Nanobody design against a beta-lactamase hydrolase-like phosphatase domain

The nanobody covered a surface made mostly of loops, with a few helical residues, where arginine side chains lay among hydrophobic groups. That surface belongs to the target, a beta-lactamase hydrolase-like protein phosphatase-like domain-containing protein from Gammaproteobacteria, whose sequence here may represent one domain. All structures and effects on binding were computed rather than measured, each verdict resting on how a structure prediction model rated the interface.

Target sequence: MLNDHPINVPNLCSPNPDTLACGLPSEQDLKDAAQKGIKTVINLCPVEETPPSEPEAVAQLGMTYINIPIRGPQDLTRDAAKQLAEIMDDCSNHPVLIHCRSANRVGALITLKEYWHEGKSQEEALAVGRRSGLTMLEQGVIEIMRQQPA

Starting nanobody: QVKLEESGGGLVQAGGSLRLSCAASERAVSSASMAWFRQAPGAEREFVAVITSDGGLTYYADSVKGRFTISRDNAKVTVYLQMNNLKREDTAVYFCAVDPFDSLRTRAEYLAYWGQGTQVTVSS

A model of the two together, with the target as the first chain:
Amino acid sequence: MLNDHPINVPNLCSPNPDTLACGLPSEQDLKDAAQKGIKTVINLCPVEETPPSEPEAVAQLGMTYINIPIRGPQDLTRDAAKQLAEIMDDCSNHPVLIHCRSANRVGALITLKEYWHEGKSQEEALAVGRRSGLTMLEQGVIEIMRQQPA
Amino acid sequence: QVKLEESGGGLVQAGGSLRLSCAASERAVSSASMAWFRQAPGAEREFVAVITSDGGLTYYADSVKGRFTISRDNAKVTVYLQMNNLKREDTAVYFCAVDPFDSLRTRAEYLAYWGQGTQVTVSS
């Protein structure tokens, strides 16, 4: 059950029962995620920001590891959001843990996924993003949506 | 609106030390990387140091490595720059900046929010 062990990850959010959004997990946090039944870990950090052991640690715990690197606004693209949507639309991948360093990039990409690929209005998409860690990147995401309407 | 306020600058003799502080107006800045830049008269802004939101990664310009230490206190939403063994070449206005992507980006055009700066003058 989700309540068996607190996951002590930074900036933990749960936008829905099958999704955890957070900052950078420790090796123990990854073990706790596996024990809670997480099947897929999606890392939005580029390789240079990622602990070198993370991909192998995730795999050895029996979870799928996926990397969608977001370094800056040039990586917040329709294609990156579509990739996230396709992974999350596949029920066999759930439950999912999506992380970056502070959850802010997670909230940003989830907002764009909801807006571009899930039929949400700007405000509806932002609401999902805020529940998923969106803080400092909100203004940048608003500008992206304004320039690139769904 | 993110506002950044630097403090701790001043006049110091070569070989001395100063500690700069930069306080952010918004708690959300605790989820972003923070950086120091500096600008000498007639020069472009130069990267000095950056620290990620969790303090887990830092990066320094070669010219300050070993002498300067960046740190942060997220309860106060404040970044610090401890400057030791100061040299005349360190004389500049020092600016605090925020990267909302929480990355180790070092080019000024990638930073979203900037303070007004604090003067550091190193005399010999």

Numbering runs sequentially along each chain, with no antibody scheme. At the start, the binder's CDR2 residues Thr52, Asp54 and Leu57 gathered around target Arg101. In CDR3, Phe101 lay against target Ile70, Gly72, Pro73, Leu76, Arg105 and Leu137, while Asp102 touched target Arg101 and hydrogen-bonded to Ser102 and, through backbone, Arg105. Target Met136 met the binder's Val2, Ala28, Val29, Pro100 and Tyr113. Every swap below was made in the binder.

1. The first candidate, T52F with D102R, was far inferior to the starting design by the score. No reliable pose emerged. Both original residues had touched target Arg101, so a bulky ring and a new positive charge may each have been unwelcome there.

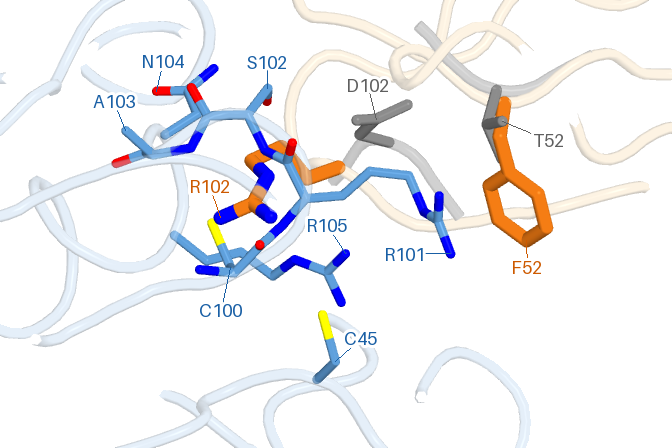
D102R and T52F laid onto the earlier pose near target Arg101, Ser102 and Arg105, with old side chains gray, new ones orange and target residues blue. Only one of the repeated predictions is pictured each time, with dashes for its possible hydrogen bonds; only those that persist from model to model count as bonds in the text.

2. F101N alone scored far below the running best, and the binder could not be placed with confidence. Phe101 had spanned the largely nonpolar patch around target Ile70, Pro73, Leu76 and Leu137. A small polar amide presumably could not cover it.

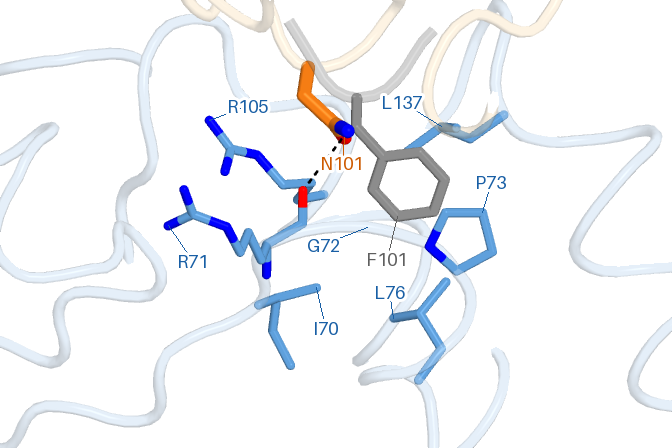
F101N beside target Ile70, Pro73, Leu76, Arg105 and Leu137.

3. S103R with R105Y came out about level and was not kept. Binder Arg103 rested on target Arg71, which serine had only grazed, and binder Tyr105 reached target Glu48. Pro100 gained a backbone hydrogen bond to target Asn104, but Asp102 lost its bonds to target Ser102 and Arg105. Gains and losses may have cancelled.

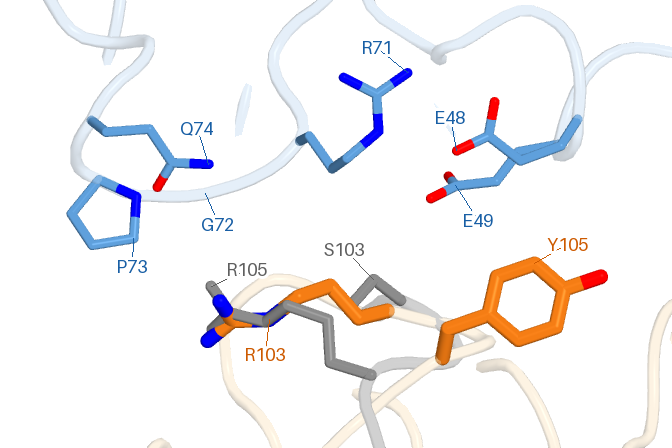
S103R and R105Y with target Glu48, Glu49 and Arg71 to Gln74.

4. By the score, S31T with P100K was far inferior. No dependable pose was found. Ser31 had made a backbone hydrogen bond to target Ser102, and Pro100 had lain against target Met136 and Leu137. Either the added branch or the long, positive lysine could have been responsible.

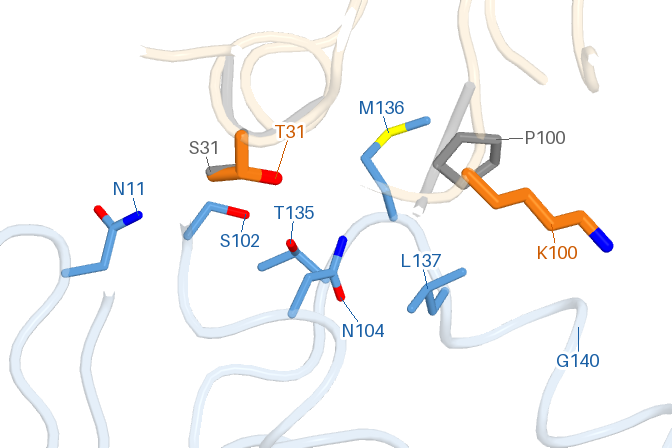
P100K and S31T laid onto the earlier pose near target Ser102, Asn104, Met136 and Leu137.

5. F101Y with S103V was superior by the score and became the running best. Tyr101 kept all of phenylalanine's contacts and added target Arg71, while Val103 settled against target Glu49 and Arg71, which serine had scarcely reached. Binder Arg105 gained a hydrogen bond to the backbone of target Arg71, and Val98 met target Met136. Fuller packing around Arg71 plausibly helped, though neither swap was tested alone.

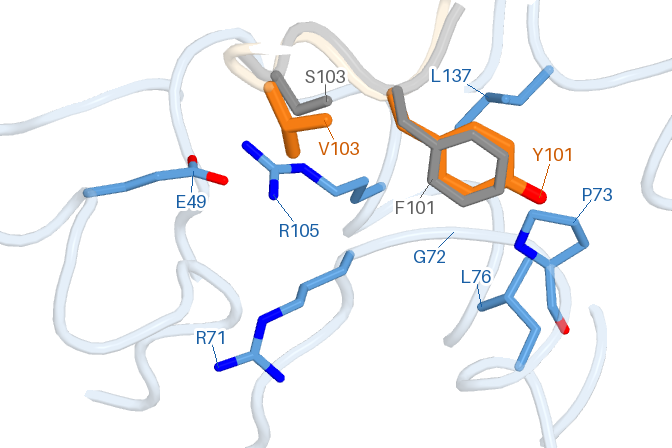
F101Y and S103V with target Glu49, Arg71, Pro73, Leu76 and Leu137.

6. The pair S31N and D54L proved inferior to the running best. Asn31 preserved the backbone bond to target Ser102. Leu54 touched target Pro10 and Arg101 and made a backbone hydrogen bond to the latter, but could not form aspartate's salt bridge. Leu57 also left target Glu49. The missing charge pair was the likeliest cost.

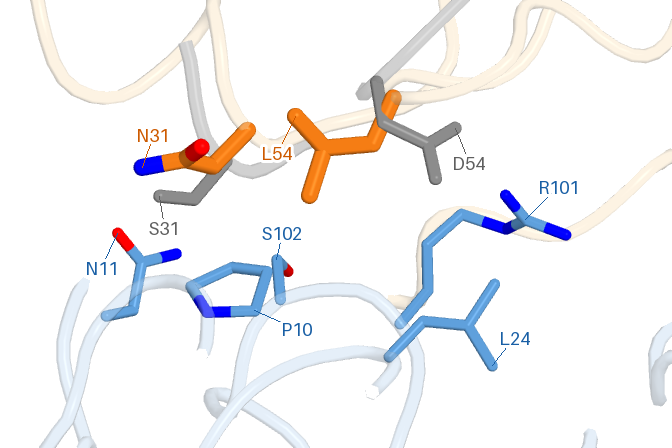
D54L and S31N near target Pro10, Arg101 and Ser102.

7. Combining T52G and L57F gave a far inferior score. The model found no convincing pose. Thr52 and Leu57 had both leaned on target Arg101, with Leu57 also reaching Glu49. Removing one side chain and enlarging the other may have spoiled that fit.

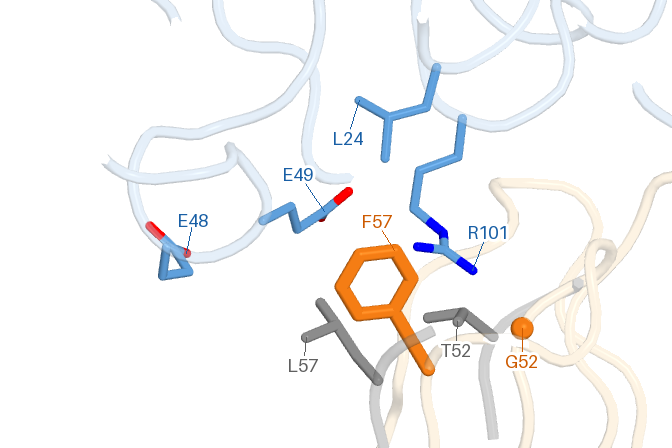
L57F and T52G near target Glu48, Glu49 and Arg101.

8. The score rated P100E with Y110D superior, and both swaps were carried forward. Glu100 lay on target Met136 and Leu137 as proline had, though without a backbone bond to Asn104 that proline had by then acquired. Position 110 made no lasting target contact before or after, and Val2 replaced Val98 on target Met136. These contacts did not explain the gain.

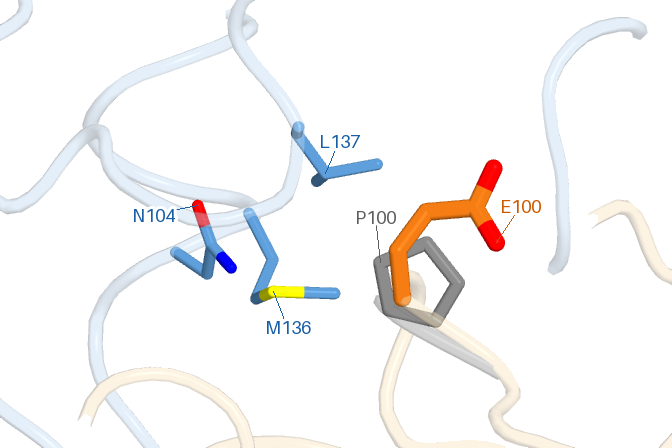
P100E with target Asn104, Met136 and Leu137.

9. T52S with V103Q was far inferior by the score. Ser52, lacking threonine's methyl group, only brushed target Arg101. Gln103 kept valine's contact with target Arg71, reached Pro46 and hydrogen-bonded to Glu49. Meanwhile Leu57 lost that glutamate, and binder Asp102 came close to its like charge. Looser packing on Arg101 was one possible cause.

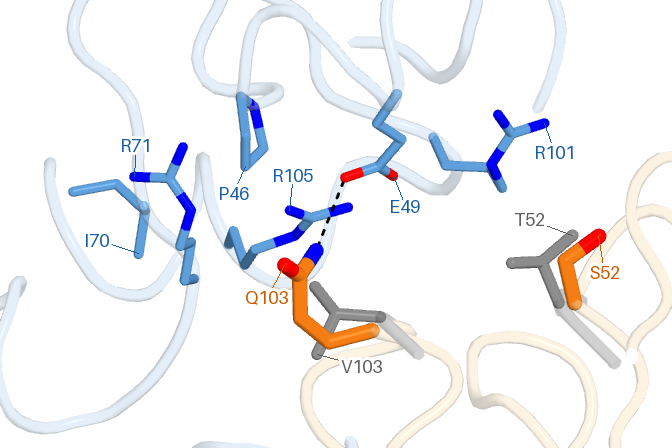
V103Q and T52S near target Pro46, Glu49, Arg71 and Arg101.

10. The candidate bearing D54Y and L57I fell far short of the running best. Tyr54 lay on target Ser102, giving up the salt bridge to Arg101, and Ile57 lost target Glu49 and hardly reached Arg101. Binder Asp102 formed its own salt bridge with that arginine, apparently too little to replace the hold of CDR2.

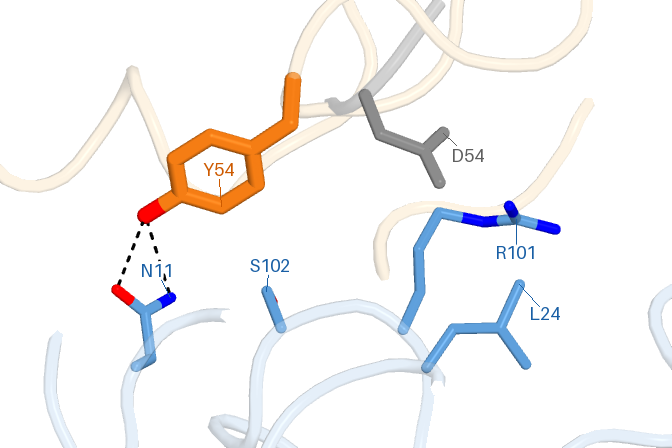
D54Y near target Leu24, Arg101 and Ser102.

11. On its own, D102E was inferior by the score. Glu102 still hydrogen-bonded to target Ser102 and gained a salt bridge with target Arg105, but lost aspartate's packing on Arg101 and its backbone bond to Arg105. With the charge unchanged, the extra methylene seemed to be the problem.

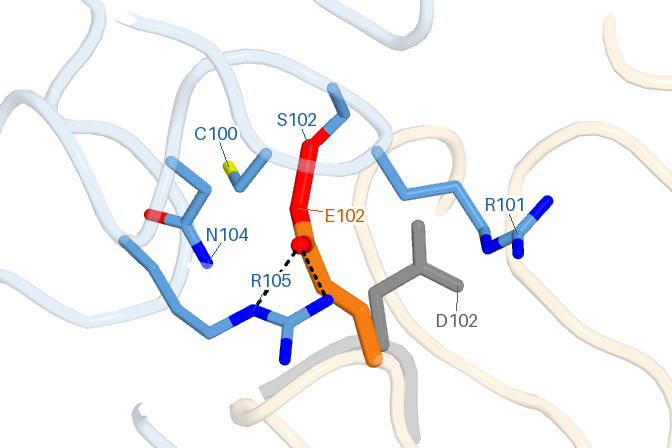
D102E with target Arg101, Ser102 and Arg105.

12. S53H with D102W ranked far beneath the running best, with no trustworthy pose. Ser53 had only skimmed target Arg101 and Ser102, whereas Asp102 had been hydrogen-bonded between target Ser102 and Arg105. A large, uncharged indole probably suited that polar site poorly, although the histidine may have contributed.

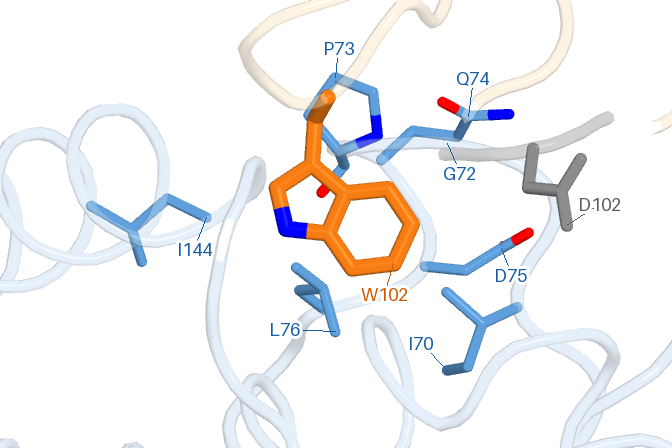
D102W laid onto the earlier pose near target Ile70, Pro73, Leu76 and Ile144.

13. The single swap V103D was far inferior by the score and left the binder's placement uncertain. Valine had rested on target Arg71. An acid might seem a natural partner for arginine, but target Glu49 and binder Asp102 were also nearby, so repulsion was a reasonable explanation.

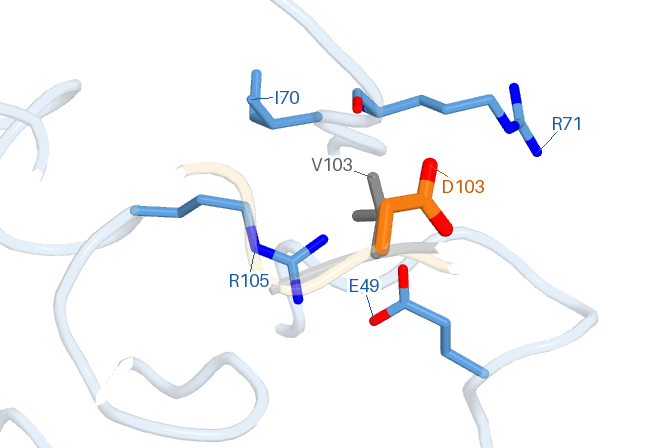
V103D among target Glu49, Ile70, Arg71 and Arg105.

14. D54Q, too, earned a far inferior score. Gln54 touched target Pro10 and Arg101 but made no salt bridge, and Leu57 slipped off target Glu49. This isolated swap suggested that merely touching Arg101 could not substitute for aspartate's charge pairing.

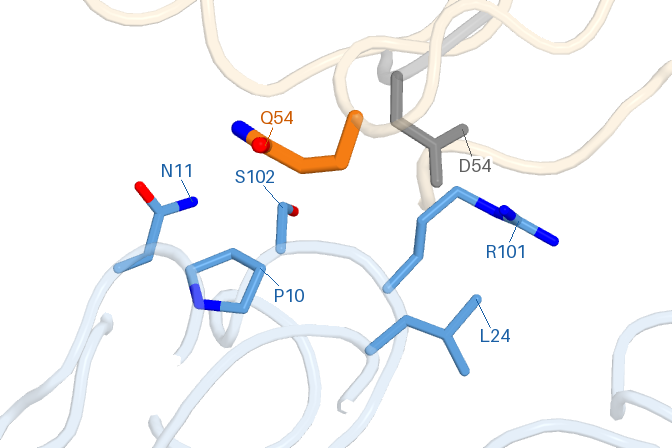
D54Q near target Pro10, Arg101 and Ser102.

15. With T52W and Y101W, the candidate was far inferior to the running best. Each tryptophan kept its predecessor's contacts, Trp52 on target Arg101 and Trp101 on the hydrophobic patch. However, Asp54 lost its packing on target Arg101, and Leu57 and Val2 left target Glu49 and Met136. The losses in CDR2 hinted at crowding by Trp52, without clearing Trp101.

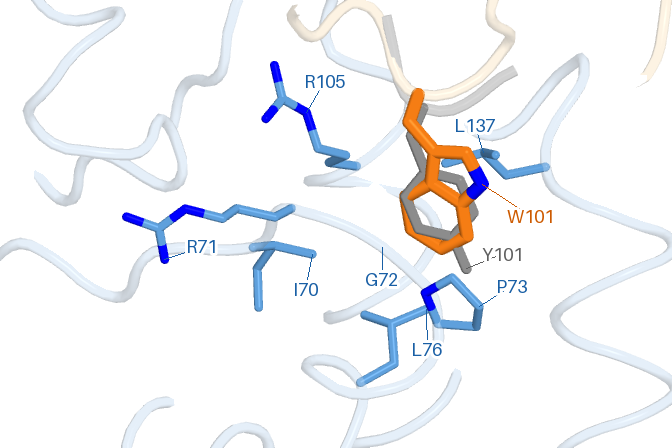
Y101W against target Ile70, Pro73, Leu76, Arg105 and Leu137.

16. By the score, T52I alone was far inferior. Isoleucine still touched target Arg101, but both Asp54 and Asp102 stopped packing on it. A slightly larger side chain with no hydroxyl evidently disturbed the arrangement around the arginine.

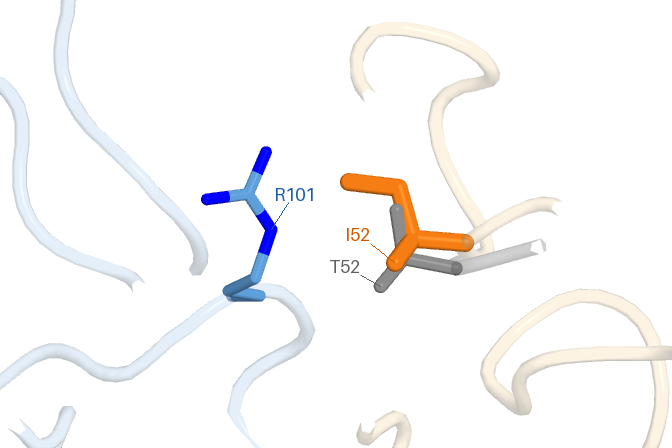
T52I beside target Arg101.

17. V103Q by itself was superior by the score and became the running best. Glutamine kept the contact with target Arg71 and added a hydrogen bond to Glu49, which a neutral amide can donate without repulsion. In CDR1, Ala28 reached target Thr135, and Ser31 hydrogen-bonded to it and touched Asn104. Since candidate 9 differed only by T52S, its poor showing could now be traced to the serine.

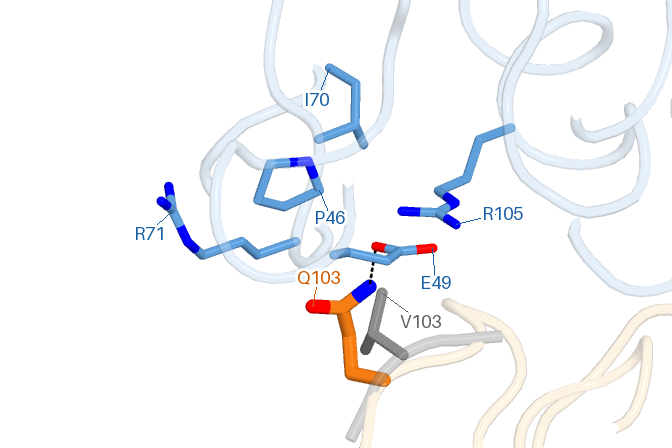
V103Q with target Pro46, Glu49 and Arg71.

18. D54E with D102T scored far below the running best, and no credible pose was obtained. Asp54 had formed the salt bridge to target Arg101, while Asp102 had touched that arginine and sat close to target Glu49. Lengthening one acid and removing the other may have undone the grip on Arg101, outweighing any relief of repulsion.

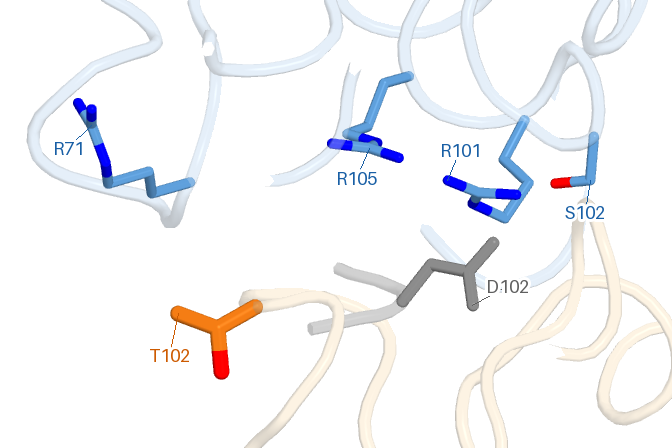
D102T laid onto the earlier pose near target Arg71, Arg101, Ser102 and Arg105.

The best design overall was candidate 17, carrying P100E, F101Y, V103Q (originally serine) and Y110D. It was far superior to the start by the score, and its predicted interface was confident.

Final nanobody: QVKLEESGGGLVQAGGSLRLSCAASERAVSSASMAWFRQAPGAEREFVAVITSDGGLTYYADSVKGRFTISRDNAKVTVYLQMNNLKREDTAVYFCAVDEYDQLRTRAEDLAYWGQGTQVTVSS

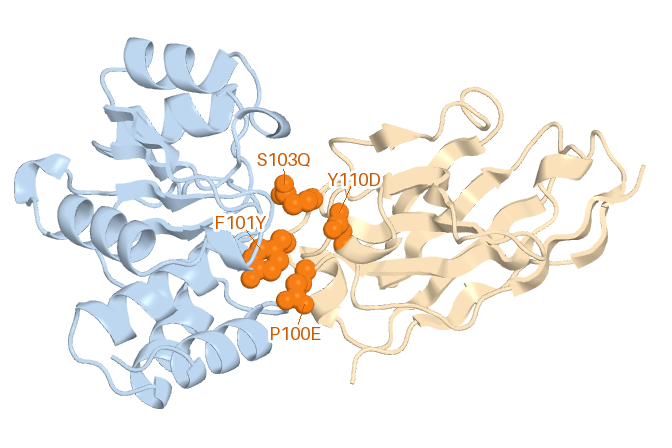
The whole final complex, with the target pale blue, the binder pale orange and side chains that differ from the start as orange spheres.

Around target Arg101, the predictions favored keeping the binder's Thr52, Asp54, Leu57 and Asp102: a small branched residue, a short acid for the salt bridge, an aliphatic side chain and a second short acid. Every candidate altering these was inferior, though Leu57 was never changed alone. Over target Ile70, Pro73, Leu76 and Leu137 they favored an aromatic ring at binder position 101, with tyrosine in the best design. Between target Glu49 and Arg71 they favored a neutral hydrogen-bond donor, glutamine, at position 103. Target Met136 stayed covered by Ala28, Val29, Val98, Glu100 and Tyr113, while Ser31 and binder Arg105 added hydrogen bonds. The acids at 100 and 110 were favored only as a pair.

The computed outcomes argued against shrinking or enlarging position 52, neutralizing 54, lengthening 102, or placing a small polar residue at 101 or aspartate at 103.